# Reading an antibody interface with an AraC family regulator

An aspartate sits in a loop of our target, an AraC family transcriptional regulator from Pseudomonadota. In the starting design, an antibody Fv, the heavy and light chains converge on it. Every structure and binding effect described here comes from computation, not from measurement.

Target sequence: MLGGPLGPALRQVGLPESHAARIGRATAWIREHYAETLRVADLAALARMSPASFHRHFKAVTTMTPVQFQKQVRLHEARRLLLGAGDVAGVGYAIGYESPSQFSRDYRRLFGAPPGRDGAAIRARLTAEPTLP

Starting Fv: VH: DVQLQESGPSLVKPSQTLSLTCSVTGDSISSDFWSWIRKFPGNRLEYMGYVGIDGYLSYNPSLKSRISITRDTSKNQYYLDLNSVTTEDTATYYCANIPKGYWGQGTLVTVSA VL: DIVLTQSPATLSVTPGNSVSLSCRASQSVLNQLHWYQQKSHESPRLLIKFASTLESGIPSRFSGSGSGTDFTLSINSVETEDFGMYFCQQNLFSPWTFGGGTKLEIK

Folding the sequences together gives this model.
């Protein structure tokens, strides 16, 4: 009967998840859905936490707020799209920005250059170092 | 209320440069992406290029050797120069902010001797 | 270049009937596909942005669906003002491209 792997038996007993594992579920969701509007209450429910507990543990685990974490994910994906010949104007919208000016400001803040200039620099370096994700 | 208005010649001779101006009111051209599009006889639309934030340029590669888009933010205008035109460049030319749906009324430019 | 293939090229319809227009992209453009209407002697008018978002001021009989490579514009109960050209447009990859258009005409 229980001669198989211990995994199913442990799940059946219902061992509690750590707060880090619960936050991991939320960060995984954000990584898969980064372009969508962030709904903190839904993330807290996914982590099986109250909104207040979620904010505290999210910051403790990631060193960021959920909004800051989403922004990081969005902007790194933007950089990846620019490497893949994505159009600068279109990339901002594709990652969930409604304002081109806000996209440019956030991008420059994170990467030190506007997306057009950074995109050109990345493409020029494709033949030298394929180190970008 | 954003308005775009194309201006320039309606007739250009082959081998000359087609030069158009887009005047924008109601929004600043320095904070967004501003495009040129043309519509050929037979209803085919062709994206030509844009000038964007920080003066970033993006051109259709099919036009790259002939096209130049520039801007004057103090006049809130941007410009199209298309060099070495032929009769195949006869089209209605539009300035536009495509993502926001702002379009000028269009100007027909005929290229003929 | 991303090729956007629109079908049918011409669609004849009696006012009051519903229609669907197709746009297929040669590779995924995510949701970066937009729909325009252009009537004779007018500039293009944005109808649907980001595949499915109705532009402000556009009648609710227009709707969009799809993602990736396959997109549909639907018009419920076509009105006489709806006849004209319809174009899809992608802006994810450079250069931005338009479809060849679908002409919607009275039957």
């Amino acid at each position: 009967m229980l001669g198989g792997p211990l995994g199913p038996a442990l799940r059946q007993v219902g061992l509690p998840e750590s707060h880090a594992a619960r936050i991991g579920r939320a960060t995984a969701w954000i990584r898969e859905h980064y372009a969508e509007t962030l709904r903190v209450a839904d993330l807290a429910a996914l982590a099986r936490m109250s909104p207040a507990s979620f904010h505290r543990h999210f910051k403790a685990v990631t060193t960021m707020t959920p909004v800051q974490f989403q922004k990081q994910v969005r902007l790194h994906e933007a950089r990846r799209l620019l490497l893949g010949a994505g159009d600068v104007a279109g990339v901002g919208y594709a990652i969930g920005y409604e304002s081109p000016s806000q996209f440019s400001r956030d991008y420059r803040r994170l990467f030190g250059a506007p997306p057009g200039r950074d995109g050109a620099a990345i493409r020029a370096r494709l033949t030298a170092e394929p180190t970008l994700p | 209320d954003v308005q775009l208005q194309e201006s320039g010649p309606s007739l250009v001779k082959p081998s000359q440069t087609l030069s158009l101006t887009c005047s924008v009111t109601g929004d600043s051209i320095s904070s967004d992406f501003w495009s040129w599009i043309r519509k050929f006889p037979g209803n085919r639309l062709e994206y030509m290029g844009y000038v964007g934030i920080d003066g970033y340029l993006s051109y259709n590669p099919s036009l790259k050797s002939r096209i130049s888009i520039t801007r004057d933010t103090s006049k809130n205008q941007y410009y199209l120069d298309l060099n070495s035109v032929t009769t195949e460049d006869t089209a209605t030319y539009y300035c536009a902010n495509i993502p926001k749906g702002y379009w000028g009324q269009g100007t027909l430019v005929t290229v003929s001797a | 270049d991303i090729v956007l293939t629109q079908s049918p090229a011409t669609l004849s319809v009696t006012p009051g009937n519903s229609v669907s227009l197709s746009c297929r992209a040669s590779q995924s453009v995510l949701n970066q596909l937009h729909w325009y209407q252009q009537k004779s002697h007018e500039s293009p008018r944005l109808l649907i942005k980001f595949a499915s978002t109705l532009e402000s001021g556009i009648p609710s009989r227009f709707s969009g669906s799809g993602s990736g490579t396959d997109f549909t514009l639907s018009i419920n109960s076509v009105e006489t003002e709806d006849f004209g050209m319809y174009f899809c447009q992608q802006n994810l990859f450079s250069p931005w491209t338009f479809g060849g258009g679908t002409k919607l005409e009275i039957k």

Binder residues carry H: for the heavy chain or L: for the light chain, and target residues have no prefix. Numbering runs sequentially along each chain rather than following an antibody scheme.

That aspartate is D87. It takes hydrogen bonds from H:Y50 and L:W96, while its backbone pairs with that of L:L92. Nearby, the heavy chain covers V88, A89 and P100, and both chains meet Y93. Each variant below is compared with the parent sequence, the best design up to that point.

## 1. H:S31Y

H:S31, in CDR-H1, hydrogen-bonds through its backbone to S101. Swapping it for tyrosine leaves predicted binding about the same. The ring only grazes P100 and S101, and the hydrogen bond is gone, which suggests that the bond contributes little. The serine stays.

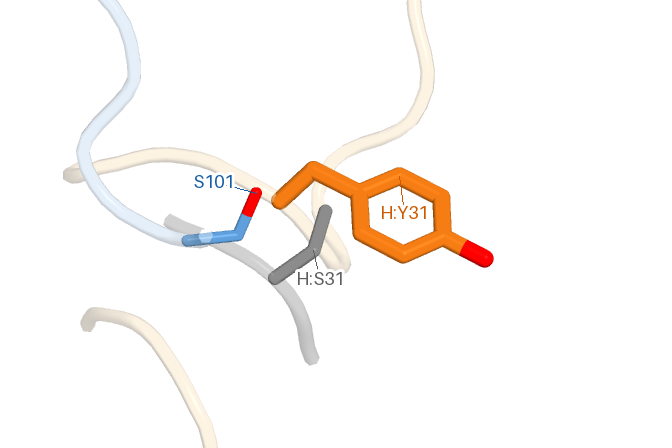
H:S31Y near S101, with the old side chain in gray, the new one in orange and target residues in blue. These views use one predicted model apiece and draw its polar contacts as dashes; only those that persist from model to model count as bonds in the text.

## 2. H:F33K

Also in CDR-H1, H:F33 rests against V88, A89 and P100. With lysine here, the variant is predicted to bind far worse. The model cannot place it reliably, so there are no new contacts to read. A flexible, charged side chain is probably a poor replacement for a ring on such a nonpolar patch, and it is dropped.

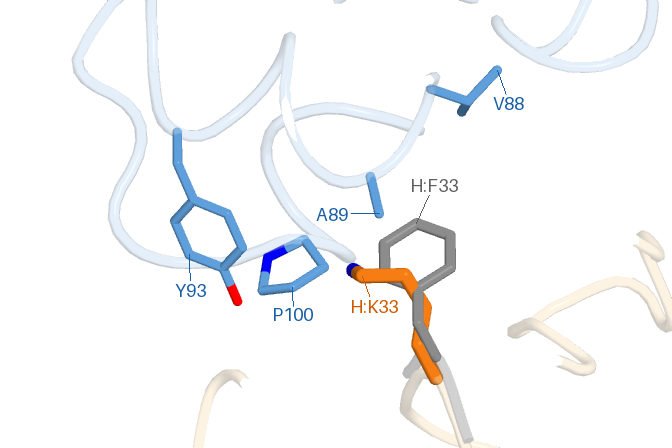
H:F33K laid onto the parent's pose, with V88, A89, Y93 and P100.

## 3. H:S31I

Isoleucine now replaces H:S31, the serine whose backbone bonds to S101. The predicted effect is neutral. Like tyrosine, it merely brushes P100 and S101, apparently finding little surface to bury. The parent sequence is unchanged.

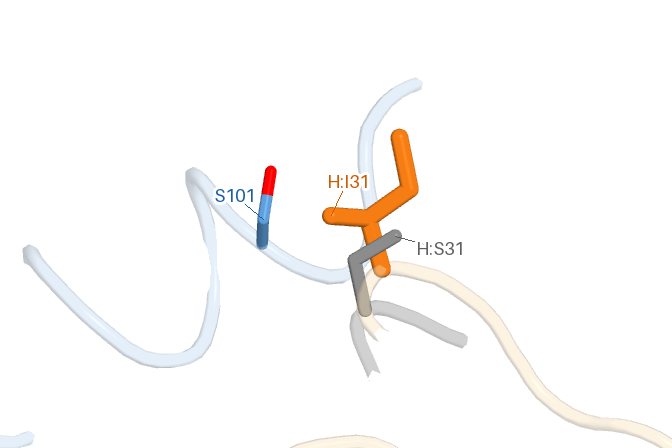
H:S31I beside S101.

## 4. L:L30R

L:L30, in CDR-L1, makes only glancing contact with A94. The arginine variant is expected to be a stronger binder. The longer side chain forms a salt bridge with E77 and lies against L81, although it also approaches the positive charge of R80. Meanwhile, L:Q32 trades its packing on Y93 for a hydrogen bond to the G90 backbone.

The new charge pair and packing likely outweigh the repulsion from R80. L:L30R joins the parent sequence.

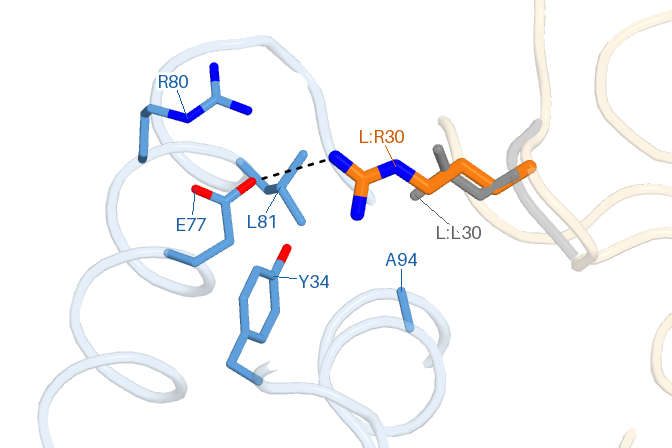
L:L30R with Y34, E77, R80, L81 and A94.

## 5. H:D54H

In CDR-H2, H:D54 sits just within reach of S104 and P114. Changing it to histidine has a negative predicted effect. The histidine keeps only a faint contact with S104. Such sparse contacts do not explain the decline, though losing the negative charge near R117 may play a part. Aspartate is retained.

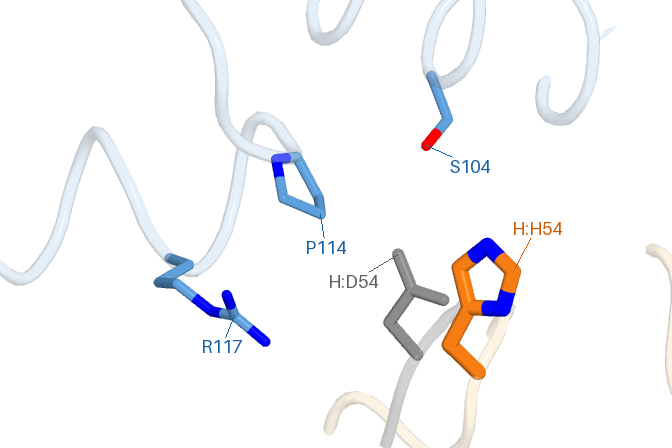
H:D54H with S104, P114 and R117.

## 6. H:Y50F

H:Y50, in CDR-H2, packs against D87 and A89 and hydrogen-bonds to both, in the case of A89 through the target's backbone. Phenylalanine removes just the hydroxyl. By the model, this variant is far less likely to bind.

The ring still covers both residues, but the hydrogen bonds vanish. It may be shielding polar groups from water while offering them no partner, which is especially costly for a carboxylate. The tyrosine remains.

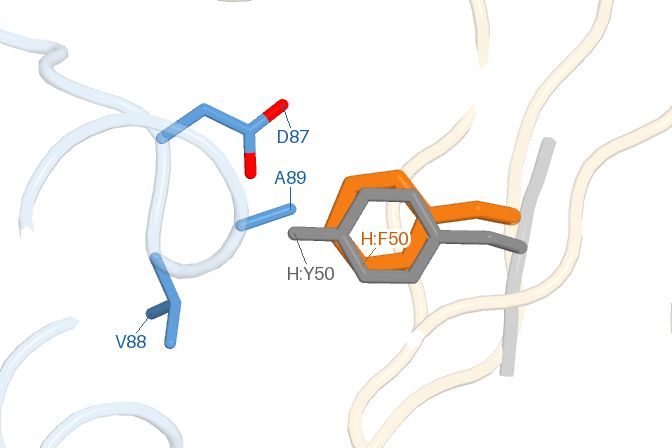
H:Y50F with D87, V88 and A89.

## 7. H:F33Y

This substitution adds a hydroxyl to H:F33, the ring over V88, A89 and P100. The predicted effect is positive. Tyrosine packs on the same residues, and across the interface L:Q32 gains a hydrogen bond to the A94 backbone.

The hydroxyl has no evident target partner, so the local contacts leave the gain unexplained. Set beside the lysine result, it does suggest that this patch prefers an aromatic ring. H:F33Y is carried forward.

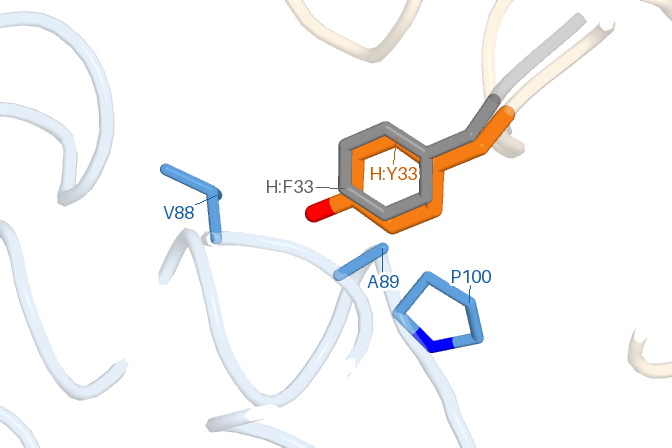
H:F33Y over V88, A89 and P100.

## 8. H:Y50A

Alanine strips H:Y50 of both the ring and the hydroxyl that engage D87 and A89. The variant is predicted to bind about as well as the parent sequence.

The alanine has no lasting contact with the target, but its neighbors adjust. H:Y56 lets go of G116 and hydrogen-bonds to D87, while H:D54 bonds to S104 and packs on P114. Perhaps removing the ring lets another donor reach D87, whereas phenylalanine stands in the way. That comparison is tentative, because the two variants have different parents. With no gain, H:Y50 stays.

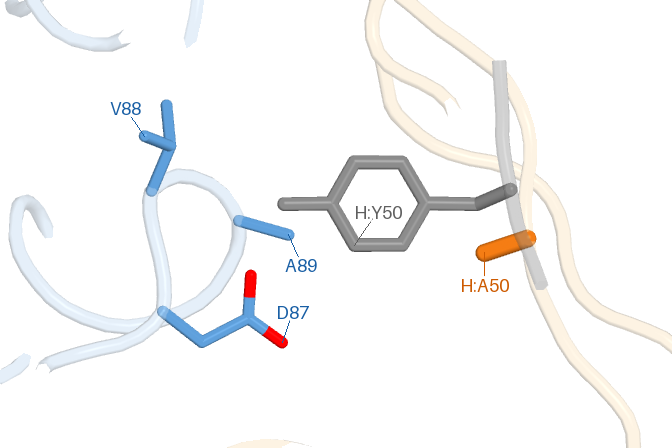
H:Y50A with D87, V88 and A89.

## 9. H:D54L

Leucine takes the place of H:D54, at the fringe of S104 and P114. This variant is expected to be a weaker binder, even though the leucine packs against P114. Both replacements tried here remove a small, negatively charged side chain, so that character may matter more than extra packing. The substitution is discarded.

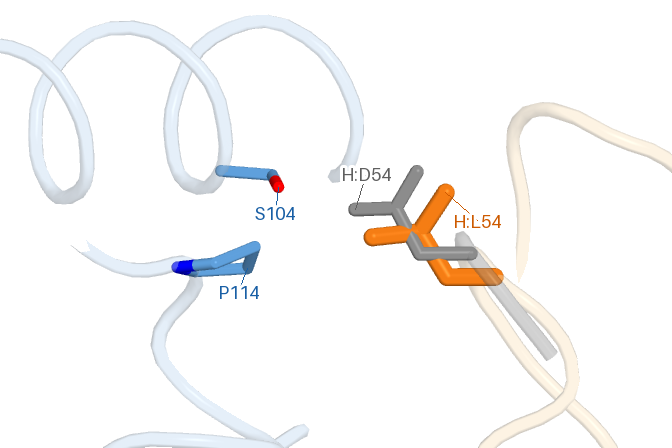
H:D54L with S104 and P114.

## 10. H:S31K

In the current parent sequence, H:S31 only skims P100 and S101. Lysine makes no appreciable difference to predicted binding, and its contacts are just as faint. Aromatic, branched and charged side chains have now fared alike, as one would expect at an exposed rim. Serine is kept.

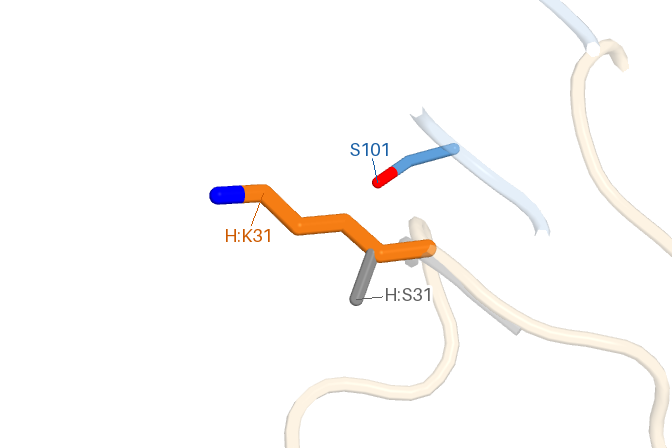
H:S31K beside S101.

## 11. H:I53V

H:I53, in CDR-H2, lies against P100, S101 and S104, and valine shortens it by one carbon. The predicted effect is negligible. Valine holds on to P100 but loses the serines, and L:Q32 loses its bond to A94. Those lost contacts appear to matter little. The parent sequence keeps isoleucine.

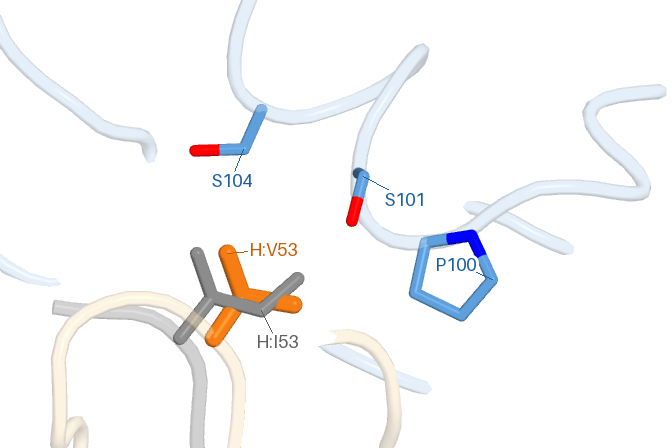
H:I53V with P100, S101 and S104.

## 12. L:F93R

L:F93, in CDR-L3, leans on G86 in the target's loop. With arginine instead, the variant is predicted to bind worse.

The arginine finds no steady partner, and the Fv shifts on the target. H:Y33 gains a hydrogen bond to S104, H:D54 packs on P114, and H:P99 moves from Y93 to P100. However, H:I53 leaves P100 and the salt bridge between L:R30 and E77 breaks. The ring probably helps seat the light chain, so it stays.

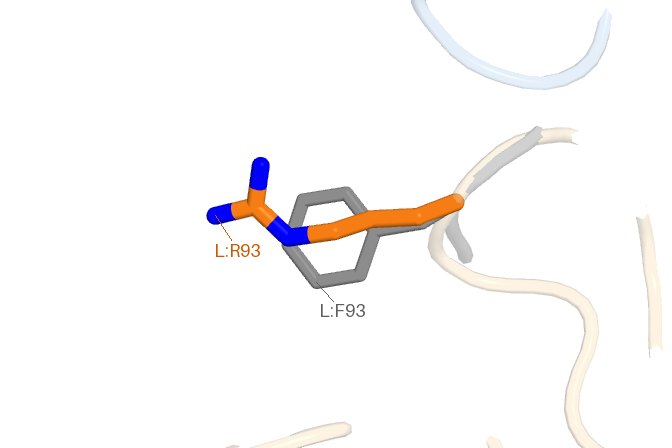
L:F93R, with the parent binder laid onto the new pose and no target residue close enough to draw.

## 13. L:L92R

Next door, L:L92 pairs backbone to backbone with D87. Arginine here makes binding less likely, by the model.

The new residue has no persistent target contact, and the pose again shifts. H:Y33 engages S101 and S104, and H:D54 meets P114. Lost are the packing of H:I53 on P100, that of H:P99 on Y93, and the L:R30 salt bridge. Arginine could in principle make the same backbone bond, so its side chain presumably disturbs how the loop sits. Leucine is retained.

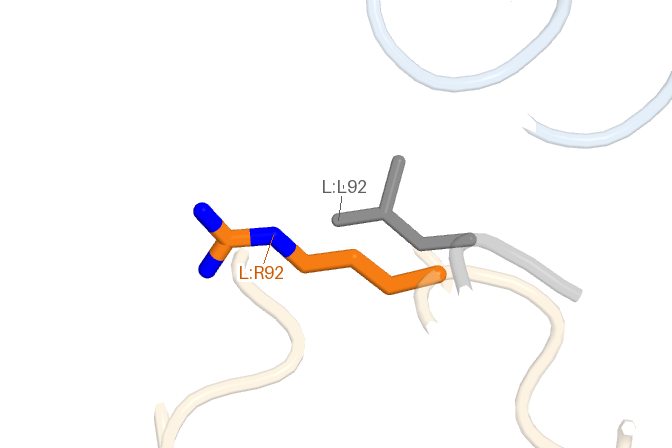
L:L92R, with the parent binder laid onto the new pose and no target residue near enough to show.

## 14. L:N91L

L:N91, also in CDR-L3, lightly touches D87, G90 and Y93. The leucine variant is predicted to bind better.

Leucine itself only grazes D87 and G90, but the adjacent L:L92 now packs on V91. L:Q32 gives up its hydrogen bonds to the G90 and A94 backbones. The benefit may be indirect, with a nonpolar side chain settling CDR-L3 against the target's helix. L:N91L enters the parent sequence.

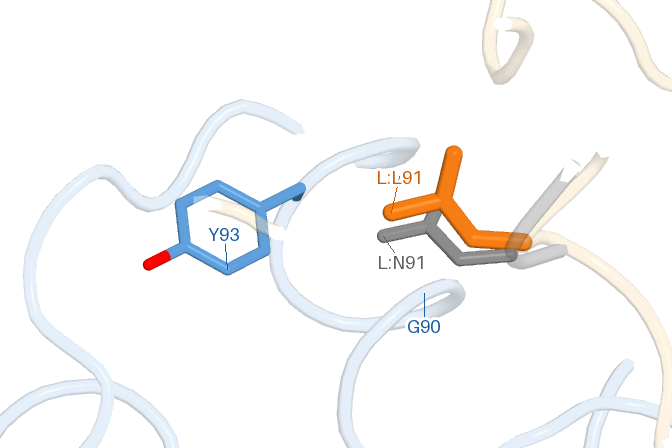
L:N91L with G90 and Y93.

## 15. H:I53V

Valine is tried at H:I53 in the updated parent sequence, where isoleucine contacts P100 and S104. Predicted binding is essentially unchanged. Once again only the P100 contact survives, suggesting that it is the one that counts. Isoleucine stays.

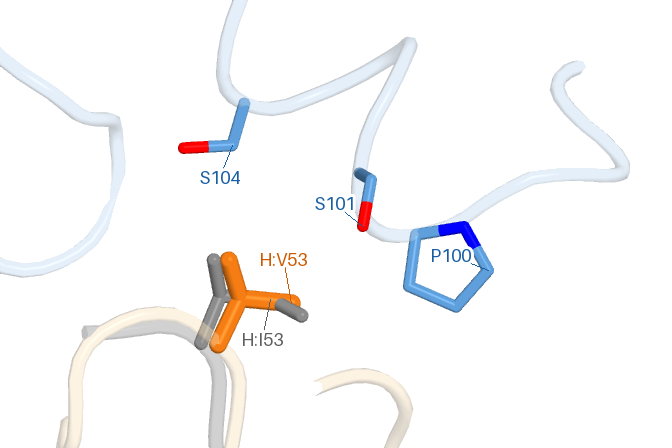
H:I53V in the updated parent sequence, with P100, S101 and S104.

## What this target wants

The best design combines L:L30R, H:F33Y and L:N91L. It has a confidently modelled interface and is predicted to bind far better than the starting Fv.

Best design: VH: DVQLQESGPSLVKPSQTLSLTCSVTGDSISSDYWSWIRKFPGNRLEYMGYVGIDGYLSYNPSLKSRISITRDTSKNQYYLDLNSVTTEDTATYYCANIPKGYWGQGTLVTVSA VL: DIVLTQSPATLSVTPGNSVSLSCRASQSVRNQLHWYQQKSHESPRLLIKFASTLESGIPSRFSGSGSGTDFTLSINSVETEDFGMYFCQQLLFSPWTFGGGTKLEIK

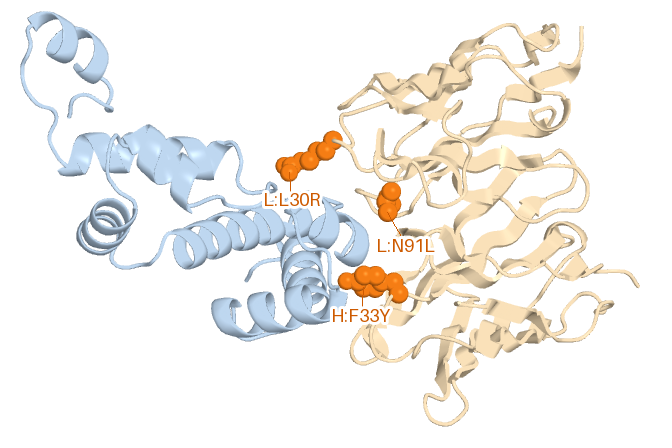
The whole complex, with the target in pale blue, the binder in pale orange and the side chains that differ from the start as orange spheres.

The predictions favor hydrogen-bonding partners around D87, supplied here by H:Y50, L:W96 and the L:L92 backbone. They favor an aromatic ring, preferably tyrosine, at H:33 over A89 and P100, with isoleucine or valine alongside at H:53. H:Y56 on V88 and G116, and H:P99, L:Q32 and L:F50 around Y93, round out the surface, though none of these was varied.

On the light chain, the model prefers arginine at L:30, which in the best design pairs with E77, packs on L81 and hydrogen-bonds to Y34. It also prefers a nonpolar stretch of L:L91, L:L92 and L:F93 beside the D87 loop and V91.

Positive charge seems to help only where it finds a partner: the predictions count against lysine at H:33 and arginine at L:92 or L:93. They also disfavor a ring with no hydroxyl at H:50, and histidine or leucine in place of H:D54. H:31 tolerates varied chemistry, with no predicted gain from anything tried.